# Residue replacements in a minibinder against human Mucin-6

Target, human Mucin-6 (MUC6): GHCSLEGGSFVTTFDARPYRFHGTCTYILLQSPQLPEDGALMAVYDKSGVSHSETSLVAVVYLSRQDKIVISQDEVVTNNGEAKWLPYKTRNITVFRQTSTHLQMATSFGLELVVQLRPIFQAYVTVGPQFRGQTRGLCGNFNGDTTDDFTTSMGIAEGTASLFVDSWRAGNCPAALERETDPCS

Starting minibinder: DTLREEAERLYEEARKLMEEAIRAFEAGNFERAFILAEWAGRLIELAIYLAKEAIKEGDTDPWTILLLKYAEWLAEIVELFIERVAEEL

Computed backbone of the complex, before any changes:
Amino acid sequence: GHCSLEGGSFVTTFDARPYRFHGTCTYILLQSPQLPEDGALMAVYDKSGVSHSETSLVAVVYLSRQDKIVISQDEVVTNNGEAKWLPYKTRNITVFRQTSTHLQMATSFGLELVVQLRPIFQAYVTVGPQFRGQTRGLCGNFNGDTTDDFTTSMGIAEGTASLFVDSWRAGNCPAALERETDPCS
Amino acid sequence: DTLREEAERLYEEARKLMEEAIRAFEAGNFERAFILAEWAGRLIELAIYLAKEAIKEGDTDPWTILLLKYAEWLAEIVELFIERVAEEL
Repeated sequence: GHCSLEGGSFVTTFDARPYRFHGTCTYILLQSPQLPEDGALMAVYDKSGVSHSETSLVAVVYLSRQDKIVISQDEVVTNNGEAKWLPYKTRNITVFRQTSTHLQMATSFGLELVVQLRPIFQAYVTVGPQFRGQTRGLCGNFNGDTTDDFTTSMGIAEGTASLFVDSWRAGNCPAALERETDPCS
Repeated sequence: DTLREEAERLYEEARKLMEEAIRAFEAGNFERAFILAEWAGRLIELAIYLAKEAIKEGDTDPWTILLLKYAEWLAEIVELFIERVAEEL
């Protein structure tokens, strides 16, 4: 399964459903019982230039009971707040420079993350077949059906990306719909 | 113990009870599977309540929100599992 986060806050789910949203928050991309230690992959979005409604990816975070690995647009990798030299390895996770412009986080549990650092900060999530039907978050539920990929954290399938995305916020931040109606955004 | 820490403890216990319930179901011990799943359900409901209270009181840690979302998902699984086990009783 492949999920992509591309410029202008574009997302393509594991079931290939594309959407776009506008938000300045941390969002849960992927949670699954297949991730050890209650892990989740998260994406951080912030304002991107002079457009009031433009947002872009600024960091990707892997969070579990043991680790908080942050890969940010400033090309710094941290774990639990400490900067790490690459390649960086834990028992189950290796983060390394794939090319001059790409970093990769490889894991023993079937999650792979490739982060494009330049020219635009983008992320590509790959999960093994054991994740089929066992995911939730902005990357969708990986069940082969695009009609329910906008399933909220309460288990409700929505017809619009805005409500779906807002349900996956991991922080106290304004809802994407509120931002779209703000005269200054 | 903070509300988040207590919610986390209850979630972990509920998860362990569900693992045991699944093993009992696989072994054909359906009454035991049902009892364990019912208990797990009660613990997870309390964990959800406490996590929501922590958020209301200003806990903005992403871990607390992730915990809540995992707990809510487990609650759904527990409900479906109880229905499945009841068919065998």

All structures and effects on binding were computed, so they are plausible estimates rather than measurements.

## Lysine 52 to alanine

Replacing lysine 52 with alanine left predicted affinity about the same. Neither this helix 2 variant nor the starting binder could be placed reliably on the target, and the starting binder remained the template.

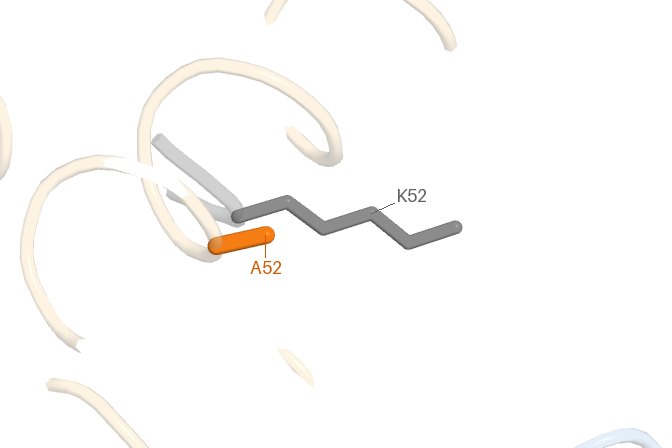
Lysine 52 (gray) to alanine (orange), with no target residue (blue in other close-ups) near enough to draw. Dashes in these pictures mark polar contacts in a single prediction; a bond that most other predictions lack is treated as absent in the text.

## Glutamate 38 to methionine

In the predictions, glutamate 38 to methionine appeared neutral. This helix 2 replacement also left the binding position uncertain and was set aside.

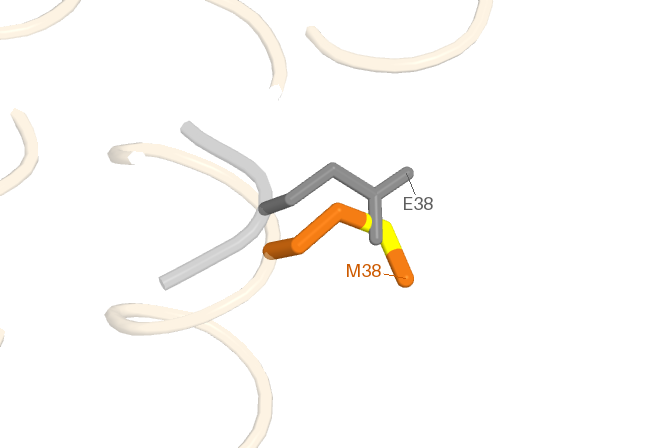
Glutamate 38 to methionine, with no target residue in range.

## Leucine 66 to tryptophan

With leucine 66 changed to tryptophan in helix 3, modelled engagement waned. Neither complex was dependable enough for contacts to explain why, and leucine stayed.

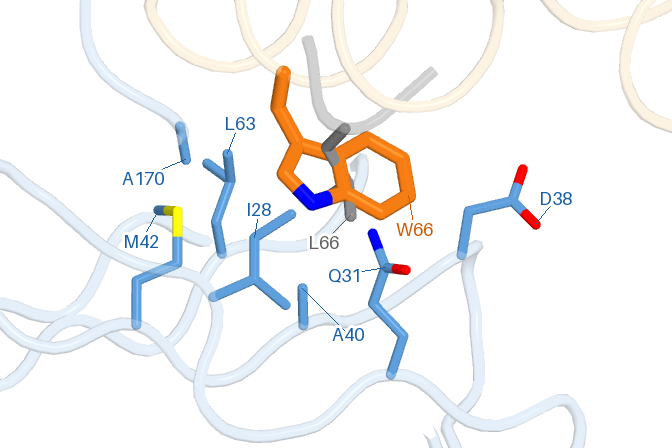
Leucine 66 to tryptophan, near target Ala40, Met42 and Leu63.

## Glutamate 12 to aspartate, glutamate 38 to methionine, tryptophan 39 to glutamate

This design combined glutamate 12 to aspartate, glutamate 38 to methionine and tryptophan 39 to glutamate. The predicted outcome was a gain of affinity, and it became the template.

The binder now settled into a credible position. Its Asp12, in helix 1, formed a salt bridge with target Arg65, despite lying near the similarly charged target Asp38. Binder Met38 and Glu39 made no consistent target contact. Methionine alone had appeared neutral, but no single replacement could be credited.

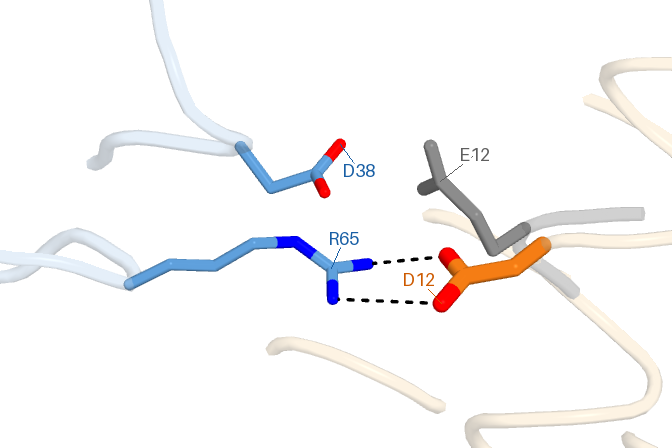
Glutamate 12 to aspartate, beside target Asp38 and Arg65.

## Proline 62 to serine

Proline 62 to serine appeared to compromise predicted binding. Both residues rested against target Met42, and serine added a hydrogen bond to the backbone of target Ala170. Elsewhere, binder Trp63 gained contact with target Ser64, but binder Ile65 left target Gly171, and binder Glu76 lost its salt bridge with target Arg136. Proline, whose rigid ring may help align helix 3, was retained.

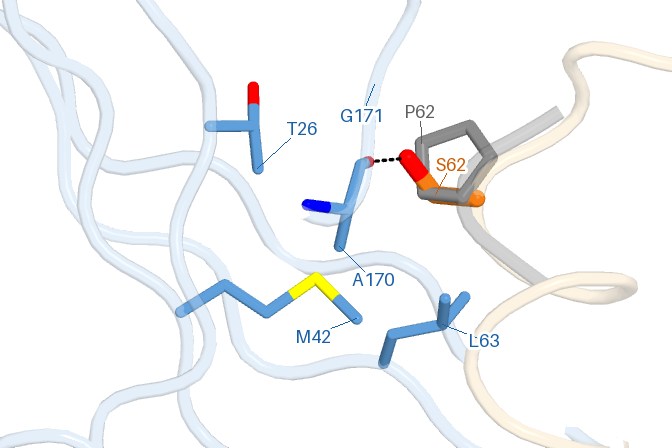
Proline 62 to serine, near target Met42, Ala170 and Gly171.

## Tyrosine 49 to arginine, lysine 69 to arginine

When tyrosine 49 and lysine 69 both became arginine, modelled engagement intensified, and both replacements were carried forward.

Binder position 49 had no lasting target contact either way. Binder Lys69 had packed against target Ser153 and Trp168, with hydrogen bonds to Ser153 and the Ser167 backbone. Arginine lost those bonds, kept the packing and also reached target Ile28. Its broad, flat end may have covered this patch better, although it was not tested alone.

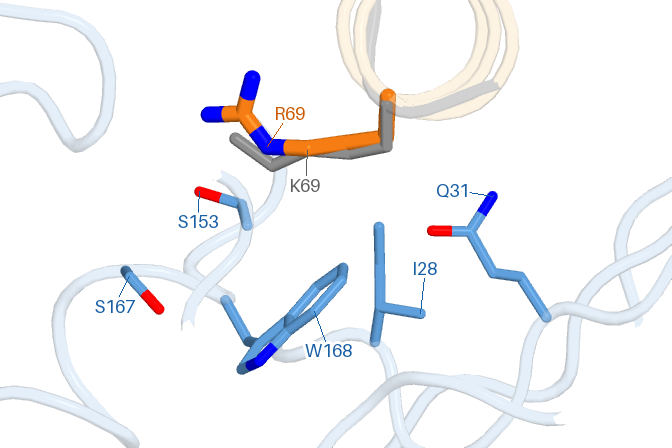
Lysine 69 to arginine, among target Ile28, Ser153, Ser167 and Trp168.

## Leucine 66 to phenylalanine

For leucine 66 to phenylalanine, the prediction was a large loss of affinity. Leucine had nestled against target Ala40, Met42 and Leu63, whereas the variant had no trustworthy binding position. Since tryptophan had also fared worse, this hydrophobic patch probably lacked room for an aromatic ring. The template kept leucine.

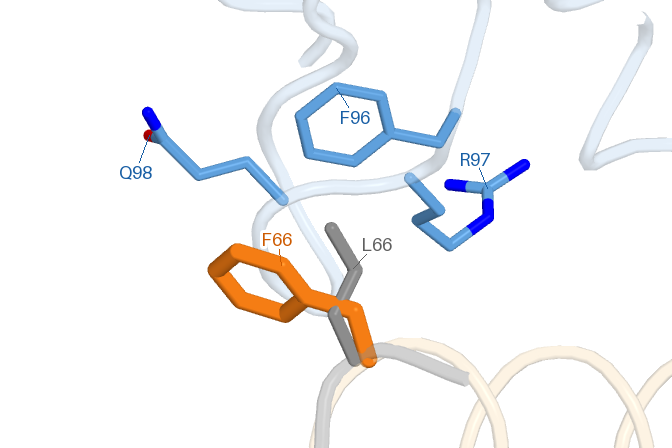
Leucine 66 to phenylalanine, with the old binder overlaid on the new pose near target Phe96, Arg97 and Gln98.

## Leucine 46 to glutamate, isoleucine 65 to tryptophan

Together, leucine 46 to glutamate and isoleucine 65 to tryptophan appeared neutral for computed binding. Binder position 46 stayed outside the interface, and tryptophan lay against target Ala170 and Gly171 as isoleucine had. Binder Arg69 gained hydrogen bonds to the backbone of target Ser167 and Arg169, and binder Glu72 met target Met154. These extra contacts brought no evident benefit, and the template stood.

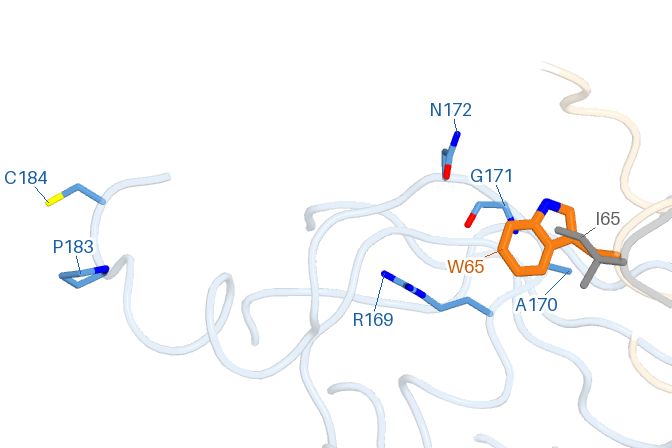
Isoleucine 65 to tryptophan, beside target Ala170 and Gly171.

## Isoleucine 22 to glutamate, leucine 46 to glutamate, isoleucine 65 to tyrosine

With isoleucine 22 and leucine 46 changed to glutamate and isoleucine 65 to tyrosine, predicted engagement strengthened. This design became the template.

Binder positions 22 and 46 held no steady contact before or after, and Tyr65 covered the same target residues as isoleucine, Ala170 and Gly171. A flat ring may suit such small residues, but the contacts did not explain the gain.

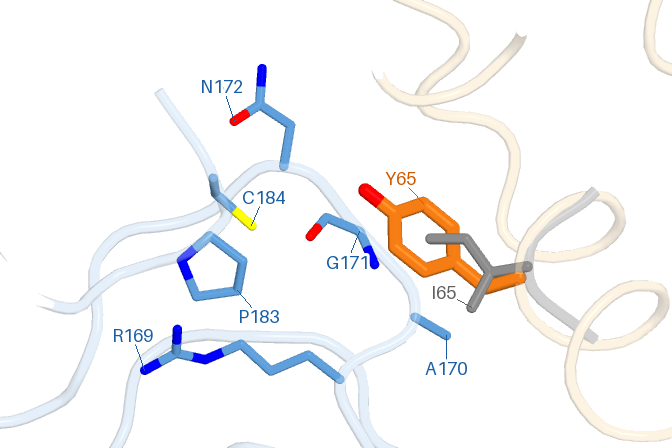
Isoleucine 65 to tyrosine, beside target Ala170 and Gly171.

## Threonine 60 to aspartate

Threonine 60 to aspartate produced essentially no change in predicted affinity and was not kept. In this binder loop, threonine had only grazed target Gly171 and Asn172. Aspartate packed against Asn172, which also gained a hydrogen bond with binder Tyr65. Meanwhile, target Arg65 lost both its packing with binder Glu8 and its unfavorable proximity to binder Arg15. These shifts may have cancelled out.

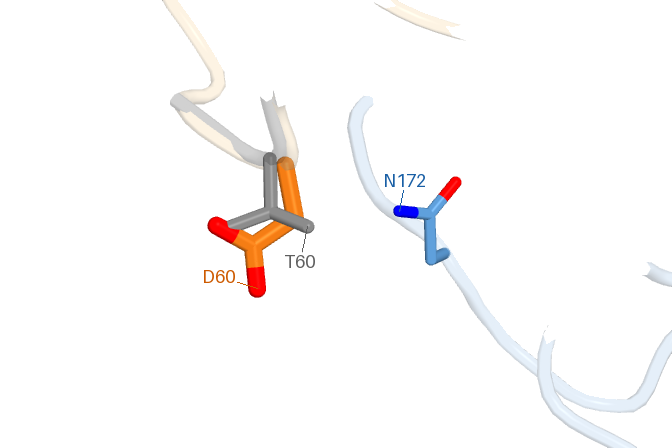
Threonine 60 to aspartate, next to target Asn172.

## Glutamate 8 to tryptophan, tryptophan 63 to histidine

Pairing glutamate 8 to tryptophan with tryptophan 63 to histidine appeared to weaken modelled binding, and neither was adopted.

Binder Trp8 packed against target Asp38 and Arg65 but lacked glutamate's salt bridge to Arg65. Binder Trp63 had spanned target Asp38, Leu63 and Arg65, while the smaller histidine kept only Leu63 and added a hydrogen bond to the target's Ser64 backbone.

Binder Tyr11 also lost its hydrogen bond to target Asp38, binder Leu66 left target Ala40, and binder Pro62 shifted from target Met42 to Leu63. New bonds from binder Arg69 to the target backbone apparently could not compensate. Either replacement might have been responsible.

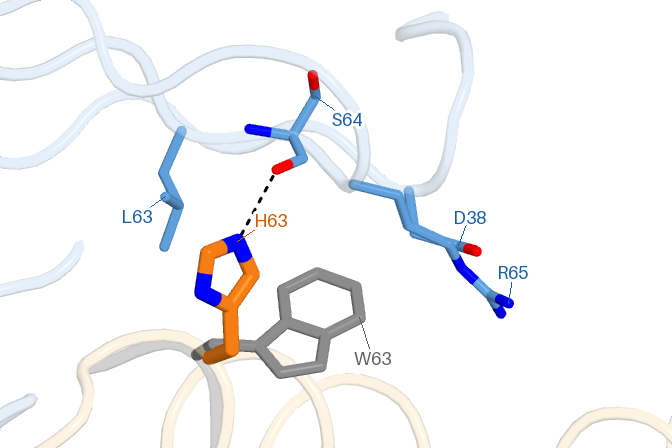
Tryptophan 63 to histidine, among target Asp38, Leu63, Ser64 and Arg65.

## Tyrosine 11 to phenylalanine, lysine 52 to tyrosine

With tyrosine 11 changed to phenylalanine and lysine 52 to tyrosine, computed engagement intensified slightly, and both entered the template. Binder Phe11, lacking a hydroxyl, gave up the hydrogen bond to target Asp38 and merely brushed that residue and target Arg65. Binder Tyr52 just reached target Met154, where lysine had made no stable contact. Such faint contacts offered no clear explanation.

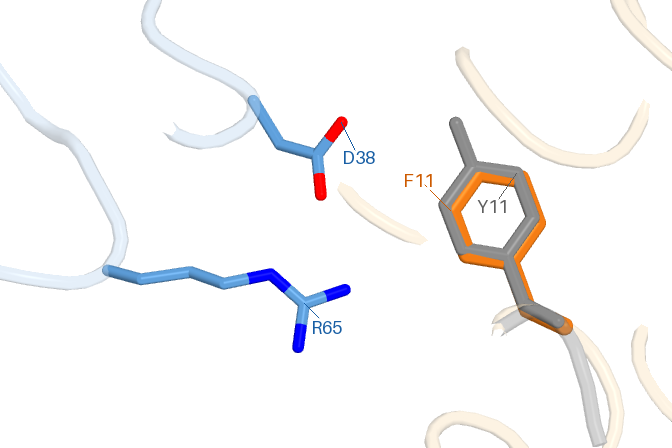
Tyrosine 11 to phenylalanine, near target Asp38 and Arg65.

## Tyrosine 65 to aspartate

For tyrosine 65 to aspartate, the predicted outcome was a loss of affinity. Aspartate preserved the contact with target Ala170 and the hydrogen bond to the backbone of target Gly171, but no longer packed against that glycine. Isoleucine, tryptophan and tyrosine had all covered both residues, suggesting that a short, charged side chain offered too little nonpolar surface. Tyrosine stayed.

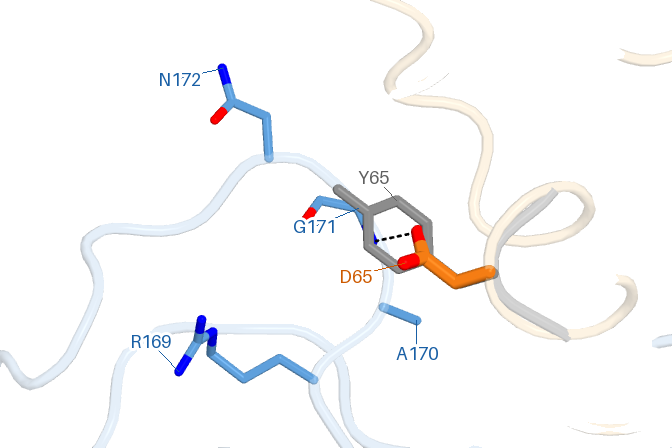
Tyrosine 65 to aspartate, beside target Ala170 and Gly171.

## Proline 62 to tryptophan, tyrosine 65 to methionine, tryptophan 73 to aspartate

Combining proline 62 to tryptophan, tyrosine 65 to methionine and tryptophan 73 to aspartate appeared to compromise predicted binding severely. The design could not be positioned with confidence and was dropped.

In the template, Pro62 had touched target Met42, and Tyr65 had covered target Ala170 and Gly171. Binder Trp73 had stretched across target Gln31, Ser32, Pro33, Gln134, Thr135 and Arg136. Losing that broad ring or crowding position 62 could plausibly have dislodged helix 3, but the effects were not separated.

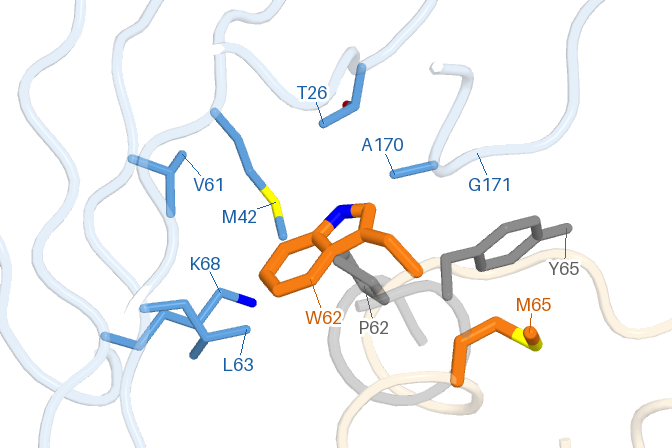
Proline 62 to tryptophan and tyrosine 65 to methionine, near target Met42, Leu63, Ala170 and Gly171.

## The final design

The best design was the template that gained Phe11 and Tyr52: DTLREEAERLFDEARKLMEEAERAFEAGNFERAFILAMEAGRLIEEAIRLAYEAIKEGDTDPWTYLLLRYAEWLAEIVELFIERVAEEL

It also carried Asp12, Glu22, Met38, Glu39, Glu46, Arg49, Tyr65 and Arg69. Its predicted binding was far better than the starting binder's, and its interface was modelled with confidence.

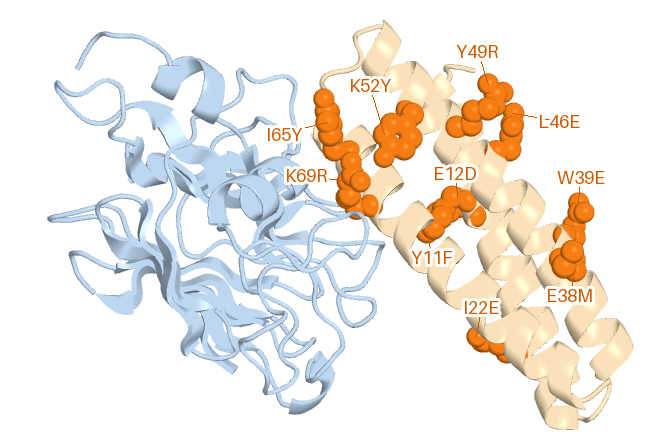
The final complex, with the target pale blue, the binder pale orange and side chains differing from the start as orange spheres.

## What the predictions favored

Binder helix 3 carried most of the interface. The predictions favored a compact proline at 62 and an aliphatic leucine at 66 against the hydrophobic patch around target Met42. Aromatic binder residues covered the surroundings: Trp63 on target Leu63 and Arg65, Tyr65 on target Ala170 and Gly171, Tyr70 hydrogen-bonded to the backbone of target Ser32 and Gly39, and Trp73 across the target loops bearing Pro33 and Thr135.

Charged side chains completed the favored design. Binder Arg69 lay against target Ile28, Ser153 and Trp168. Salt bridges joined binder Glu8 and Asp12 to target Arg65, binder Arg15 to target Asp38, and binder Glu76 to target Arg136.

In the binder, the predictions disfavored aromatic rings at 66, serine at 62 and aspartate at 65, as well as the combinations that removed Trp63 or Trp73. They generally favored preserving broad packing and salt bridges over trading them for extra hydrogen bonds.